# Mutational analysis of a minibinder against a sensor histidine kinase

The target was a PAS/PAC sensor hybrid histidine kinase from Burkholderiaceae.

Target sequence, possibly a single domain: MQQTDRVPSQVLWQIPVRTTRAEEPRVLIADDDLNATRAICLALEDADFSVRAVHTGLDAVTLVRKWRPGVVLLDLTMPLGDGWEAAEAIRAIDVSMLMLAHTSRTSREDWTRAQRTGFNGYFVKPTELDGMIAVLRDFFAVRES

Starting minibinder sequence: MNLREKLKKGIEKLKPKLKNSKSPTRKMILEFVEKQFEKVTDEDSPDFLLIMTLVKYLAKKQQ

The two are predicted to dock like this:
């Protein structure tokens, strides 16, 4: 594998700027891997995020509409189409949301597609939790500039 | 010391520290780690890597 064929394990492109403090730091995880999702939910809850998990793209779109999370961690390989269709729908609902791809897919094509689809970042599984938590905390912090 | 032995040592260090924790969530994370560690032998598997990141997380919280 050549250097140019690798994606970084963690990349952020454009982070929406929050102008108001959220009442609670809501994170939605959309991923069909129940075991790994439970572990990540527990870690994020321990880090004081309000976390909900769904296991299909359709359920992710539904919960985004009802619950309005600030952050969505979206697996690109979920059932009922794929995470791409869910991502497009979610971005159409809310442009200010931090939408992160959280996936085992490592191709440069997927990276490029994620950027075009409106993801704000790309986290390759397994994600280093301290780095993920730092990104989420920074996003929920109010910035005045 | 190989990677699996380092991980086992990390888990054993966490057990007594988490006995007195008021966080049921951290106790649940440790329980998950212990169960998965018994099942997983391949140090390159996603499940092994998940255990490593959780142990690292818990260890940092005990500093």
């Amino acid at each position: 594998m050549q250097q140019t064929d690798r994606v970084p394990s963690q990349v952020l492109w454009q982070i929406p700027v929050r102008t108001t403090r959220a009442e609670e730091p809501r994170v939605l995880i959309a991923d069909d891997d129940l075991n790994a999702t439970r572990a990540i939910c527990l870690a994020l809850e321990d880090a004081d995020f309000s976390v909900r998990a769904v296991h299909t793209g359709l359920d992710a779109v539904t919960l985004v509409r009802k619950w309005r999370p600030g952050v969505v961690l979206l697996d690109l390989t979920m059932p009922l189409g794929d995470g791409w269709e869910a991502a497009e729908a979610i971005r159409a609902i809310d442009v200010s949301m931090l939408m992160l791809a959280h996936t085992s897919r490592t191709s440069r094509e997927d990276w490029t597609r994620a950027q075009r689809t409106g993801f704000n970042g790309y986290f390759v599984k397994p994600t280093e939790l301290d780095g993920m938590i730092a990104v989420l905390r920074d996003f929920f912090a109010v910035r005045e500039s | 010391m190989n990677l699996r032995e380092k991980l086992k040592k990390g888990i054993e260090k966490l057990k007594p520290k988490l006995k007195n924790s008021k966080s049921p969530t951290r106790k649940m994370i440790l329980e998950f780690v212990e169960k998965q560690f018994e099942k997983v032998t391949d140090e390159d598997s996603p499940d092994f890597l998940l255990i490593m990141t959780l142990v690292k997380y818990l260890a940092k919280k005990q500093q």

Binding was never measured; all structures and effects described here are computational predictions.

(1) Y57N was predicted to destabilize the complex severely relative to the starting design, the initial reference. From binder helix 3, Tyr57 had hydrogen-bonded to the target's Asp46 and Ala43 backbone while lying against Asp46, Leu129 and Ile133. The mutant could not be placed reliably on the target. Asparagine is probably too short and polar to replace a ring that combines nonpolar contact with hydrogen bonding.

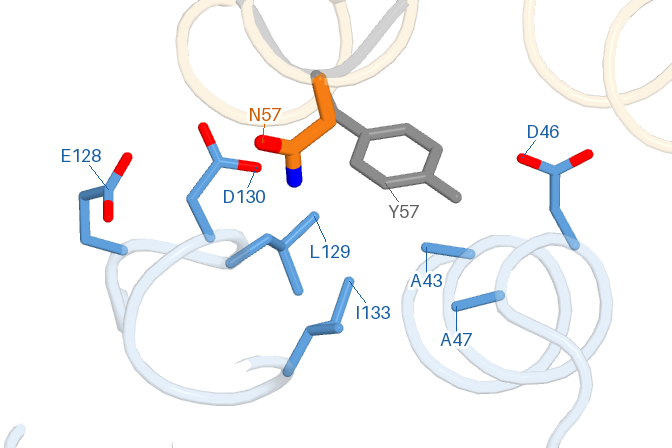
Y57N overlaid on the earlier pose, with the old side chain gray, the new one orange and target residues, including Ala43, Asp46, Leu129 and Ile133, blue. These views use one predicted model apiece and draw its polar contacts as dashes; the text counts only contacts that most of the models share.

(2) L49Q/T53L, in helix 3, was predicted to stabilize the complex and became the reference. Gln49 stayed against target Pro126, while Leu53 exchanged threonine's packing and backbone hydrogen bond at target Leu129 for contact with Pro126 and Thr127. Binder Phe32 also gained target Arg38 and Leu42, and binder Thr25 shifted from Leu42 to Glu45. Better packing may have helped, but neither mutation was tested alone.

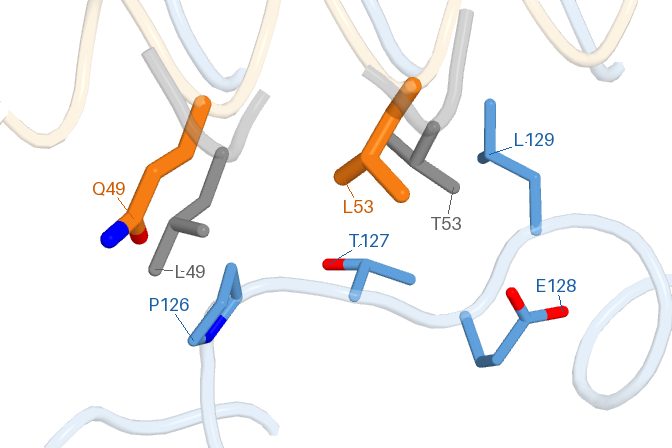
L49Q/T53L beside target Pro126, Thr127, Glu128 and Leu129.

(3) For L54V, the prediction was a less stable complex. Leu54 of helix 3 had rested on target Ala39, whereas valine only grazed Ala39 and Leu129. The shorter side chain probably left this space underfilled, despite new contacts from binder Leu50 and Tyr57 to target Ala39 and Ala43, respectively.

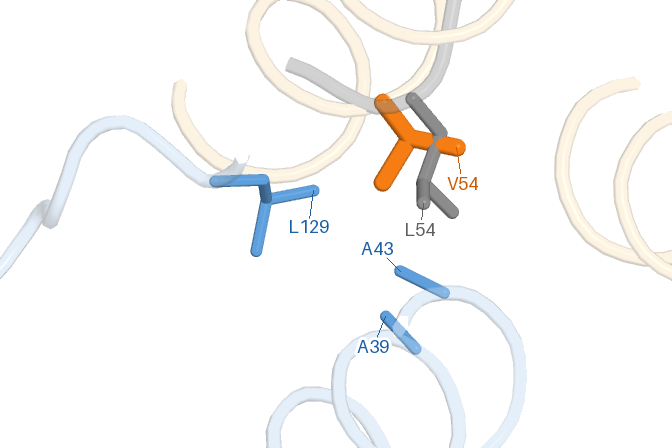
L54V with target Ala39, Ala43 and Leu129.

(4) F32N was predicted to destabilize the complex greatly. In helix 2, Phe32 had covered Asn35, Arg38, Ala39 and Leu42 on one face of a target helix. No dependable binding arrangement emerged with asparagine, suggesting that a small amide could not replace the broad nonpolar ring.

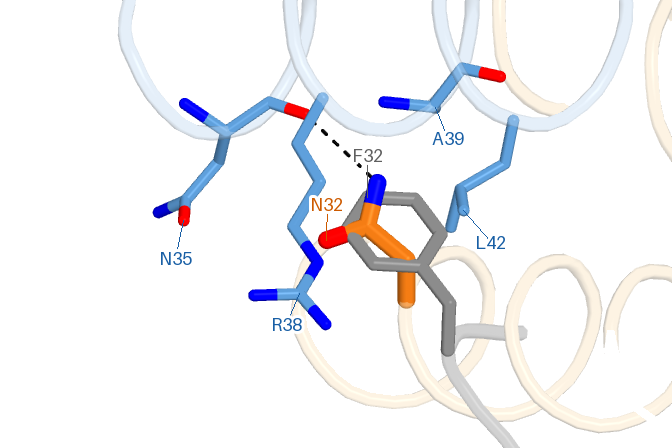
F32N with target Asn35, Arg38, Ala39 and Leu42.

(5) The helix 3 mutation D47L lowered the predicted stability of the complex. Binder Asp47 had sat near the similarly charged target Asp33, but also hydrogen-bonded to target Asn35. Leucine only brushed Asn35, and binder Leu50 shifted from that residue to target Ala39. The hydrogen bond apparently mattered more than any relief of repulsion.

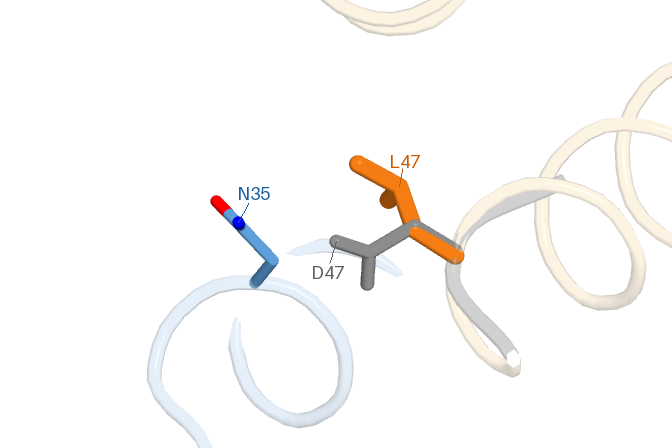
D47L beside target Asn35.

(6) M28K, in helix 2, was predicted to stabilize the complex and was kept in the reference. Lysine lay against target Leu42 just as methionine had, so the contacts did not explain the gain. Its hydrocarbon stem may have preserved the packing while its charged tip better suited the solvent.

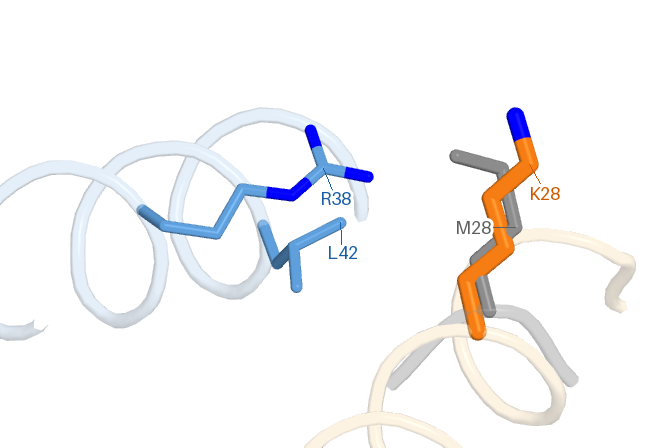
M28K with target Arg38 and Leu42.

(7) V40T left the predicted stability essentially unchanged and was not retained. Neither side chain at this binder loop position engaged the target consistently, which probably explains the tolerance. Binder Gln49 lost contact with target Pro126 at no evident cost.

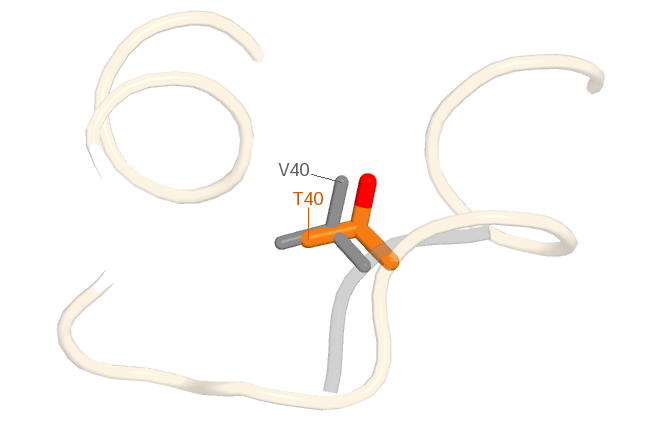
V40T, with no target residue near enough to be drawn.

(8) The L50T mutant was predicted to form a more stable complex and became the reference. Leu50 of helix 3 had leaned on target Asn35 and Ala36; threonine made only glancing contact with these and Ala39. Binder Tyr57 gained packing against target Ala43, while binder Gln49 lost target Pro126. A smaller residue may have let the helix settle more favorably.

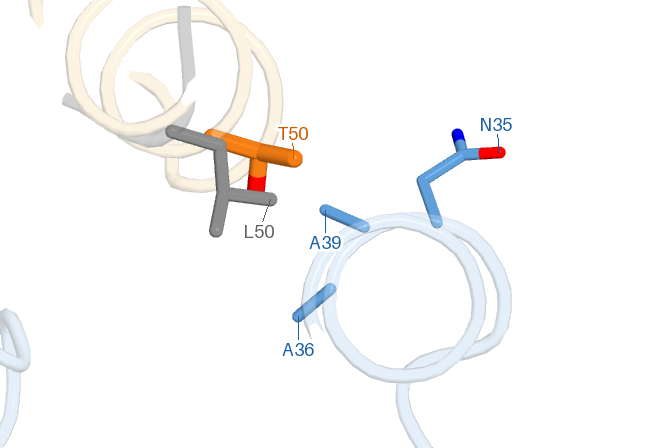
L50T with target Asn35, Ala36 and Ala39.

(9) A large destabilization was predicted for F32Y. Tyrosine kept contact with target Arg38 and Leu42 and hydrogen-bonded to the side chain and backbone of Asn35, but lost phenylalanine's packing against Asn35 and Ala39. Binder Lys28 also came near the positive target Arg38. Accommodating the hydroxyl probably displaced the ring, at a cost the new hydrogen bonds could not repay.

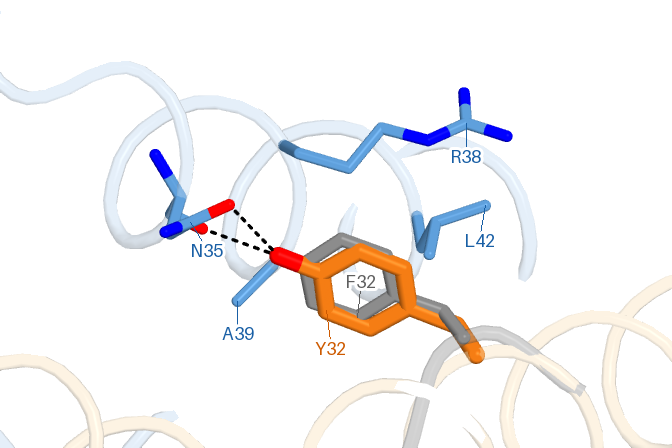
F32Y with target Asn35, Arg38, Ala39 and Leu42.

(10) T25N was predicted to be roughly neutral, and the reference stood. Thr25 of helix 2 had touched target Glu45 and Asp46; asparagine stayed against Asp46 and hydrogen-bonded to the Glu45 backbone. Binder Ile29, Gln49 and Lys56 gained packing with target Asp46, Pro126 and Glu128, respectively, without net benefit.

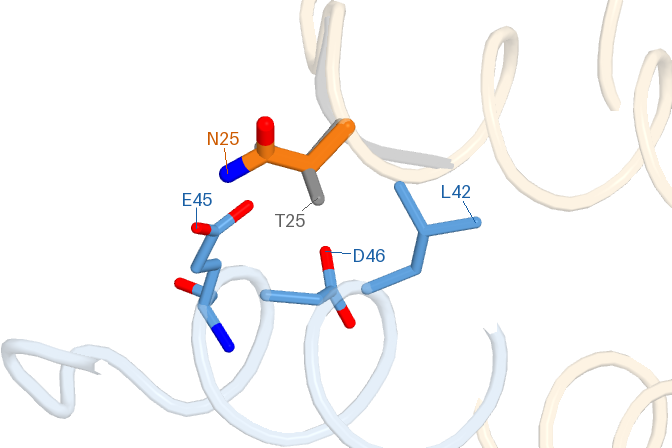
T25N with target Leu42, Glu45 and Asp46.

(11) The double mutation R26H/L53W was predicted to destabilize the complex strongly. In helix 2, histidine replaced the salt bridge and packing of Arg26 at target Asp46 with a hydrogen bond. Trp53 kept leucine's contact with target Leu129 and reached Ile40 and Pro126 as well. The lost charge pair, the bulky indole or both could have been responsible.

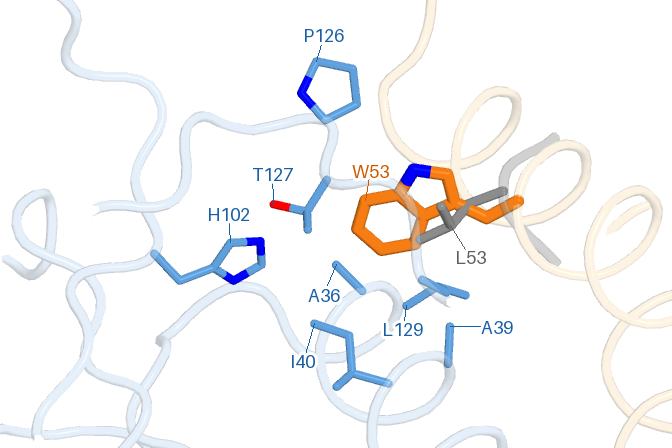
L53W among target residues including Ile40, Pro126 and Leu129.

(12) L53F was predicted to destabilize the complex. The ring lay along target Pro126, Thr127 and Glu128 instead of meeting Leu129, and binder Tyr57 lost its packing against target Ala43. This single mutation suggested that aromatic bulk at position 53 disturbed the seating of helix 3.

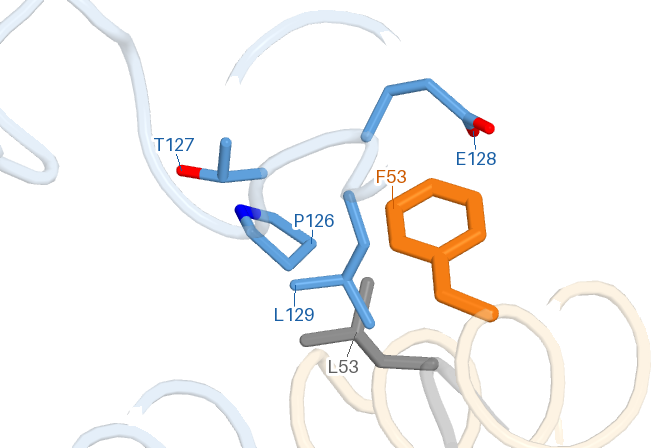
L53F with target Pro126, Thr127, Glu128 and Leu129.

(13) With F32I, predicted stability fell sharply. Whereas phenylalanine had spanned target Asn35, Arg38, Ala39 and Leu42, the mutant had no well-defined position on the target. Hydrophobicity alone thus seemed insufficient. Together with the asparagine and tyrosine mutants, this pointed to a need for a flat ring without a polar tip.

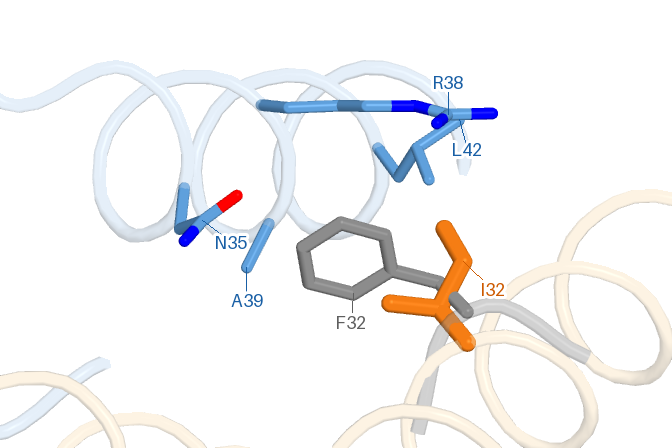
F32I with target Asn35, Arg38, Ala39 and Leu42.

(14) Q36L, in helix 2, was predicted to stabilize the complex and joined the reference. Binder Gln36 had hydrogen-bonded to target Asn35, and leucine packed against that residue instead. Because binder Asp47 still offered Asn35 a polar partner, nonpolar cover may have been worth more here than a hydrogen bond competing with water.

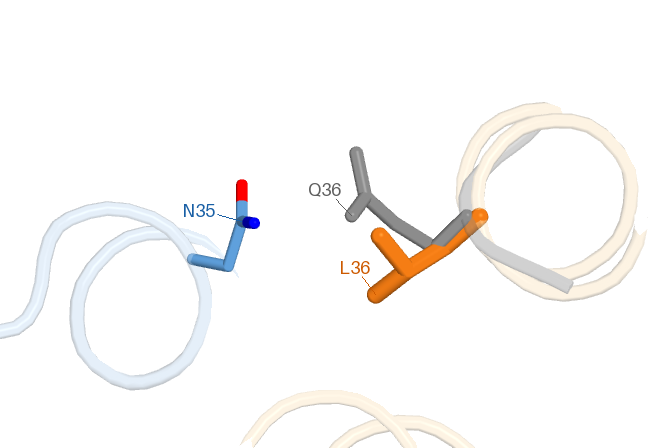
Q36L beside target Asn35.

(15) I29L/L53K made the modelled complex less stable. Leu29 in helix 2 preserved isoleucine's contact with target Leu42. Lys53 lay against target Pro126 and Thr127, whereas leucine had met Thr127 and Leu129. Placing a charge beside this largely nonpolar patch was a plausible cause, although the effects of the two mutations could not be separated.

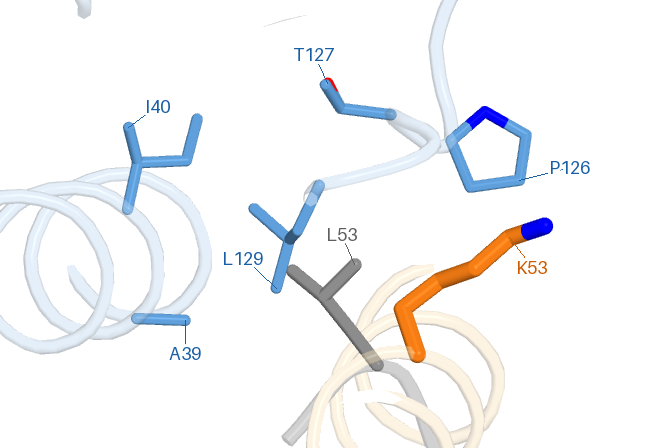
L53K with target Ala39, Ile40, Pro126, Thr127 and Leu129.

(16) No appreciable change in stability was predicted for P46S, which was not adopted. Binder Pro46, in helix 3, had only skimmed target Asp33, and serine formed a hydrogen bond to it. Such a bond may gain little when water can satisfy both partners equally well.

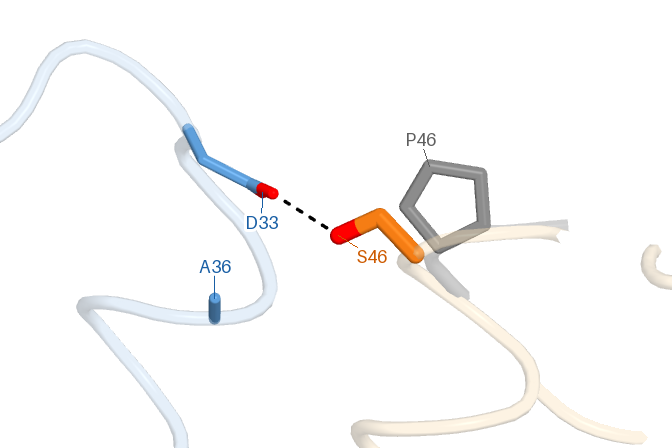
P46S with target Asp33 and Ala36.

(17) K60N was predicted neither to stabilize nor to destabilize the complex, so the reference kept lysine. Lys60 of helix 3 had rested against target Asp130 in a salt bridge, which asparagine replaced with a hydrogen bond. A neutral polar partner therefore appeared sufficient.

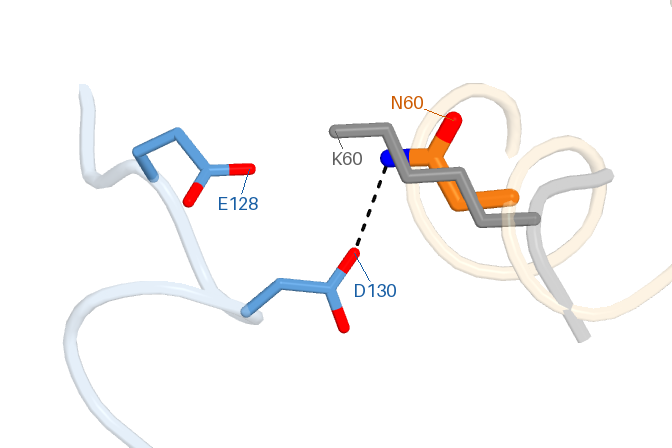
K60N with target Glu128 and Asp130.

(18) K61R had little effect on predicted stability and was left out. Lys61 of helix 3 had been close to the positive target Arg137, whereas arginine formed a salt bridge with target Asp130. The contacts did not explain why this seemingly favorable exchange brought no gain.

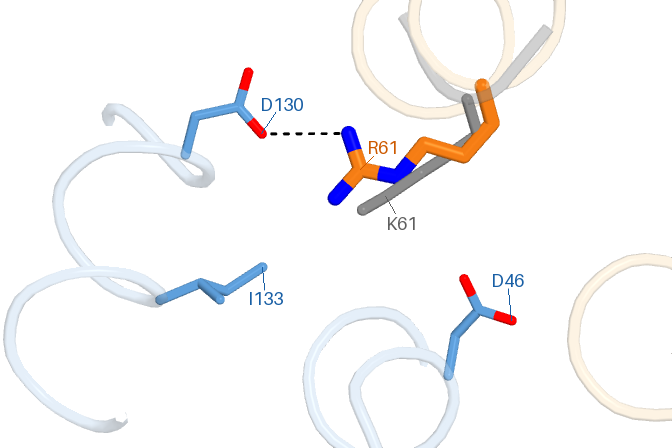
K61R with target Asp46, Asp130 and Ile133.

(19) The T25M complex was predicted to be about as stable as the reference, which was retained. Methionine kept threonine's contacts with target Glu45 and Asp46 and extended to Leu42. As with asparagine, the added interaction made little difference, suggesting a permissive site.

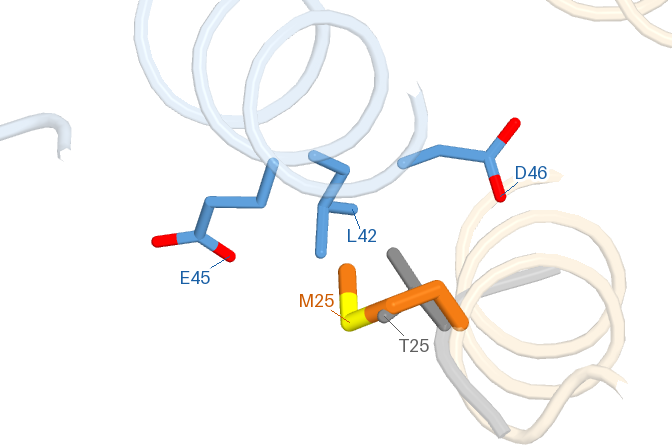
T25M with target Leu42, Glu45 and Asp46.

The best design overall was mutant 14, carrying M28K/Q36L/L49Q/L50T/T53L. Its complex was predicted to be far more stable than that of the starting design, and its interface was modelled with confidence.

Final sequence: MNLREKLKKGIEKLKPKLKNSKSPTRKKILEFVEKLFEKVTDEDSPDFQTIMLLVKYLAKKQQ

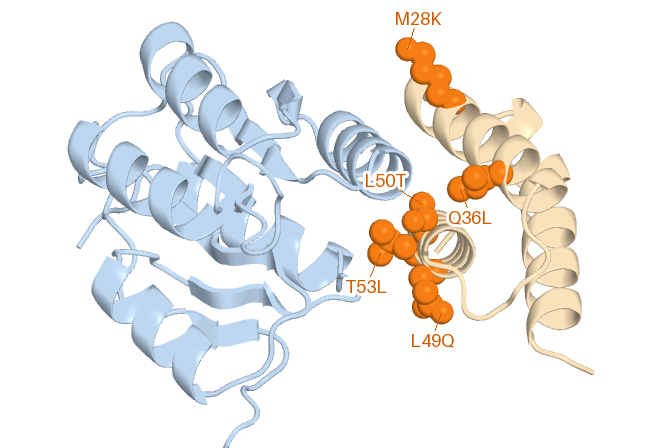
The whole final complex, with the target pale blue, the binder pale orange and side chains that differ from the start as orange spheres.

Overall, the predictions favored a binder built around two aromatic residues: Phe32 across target Asn35, Arg38, Ala39 and Leu42, and Tyr57 bridging target Ala43 and Asp46 to Leu129 and Ile133. Around these, they favored leucine at binder positions 36, 53 and 54, facing target Asn35, the Thr127 to Leu129 segment and Ala39, respectively. Threonine was preferred to leucine at binder position 50, lysine to methionine at 28, and a hydrogen-bonding aspartate to leucine at 47. Binder Arg26, Lys56 and Lys60 paired with target Asp46, Glu128 and Asp130, although the charge at 60 appeared dispensable and the others were never tested alone.

The predictions most clearly disfavored replacing Phe32, even with tyrosine, and exchanging Tyr57 for a small polar residue. They also argued against shortening Leu54 and against an aromatic ring, or less certainly a charge, at binder position 53. New hydrogen bonds or salt bridges from binder positions 25, 46 and 61 brought no predicted gain, suggesting that this target rewarded well-fitted packing more than additional polar contacts.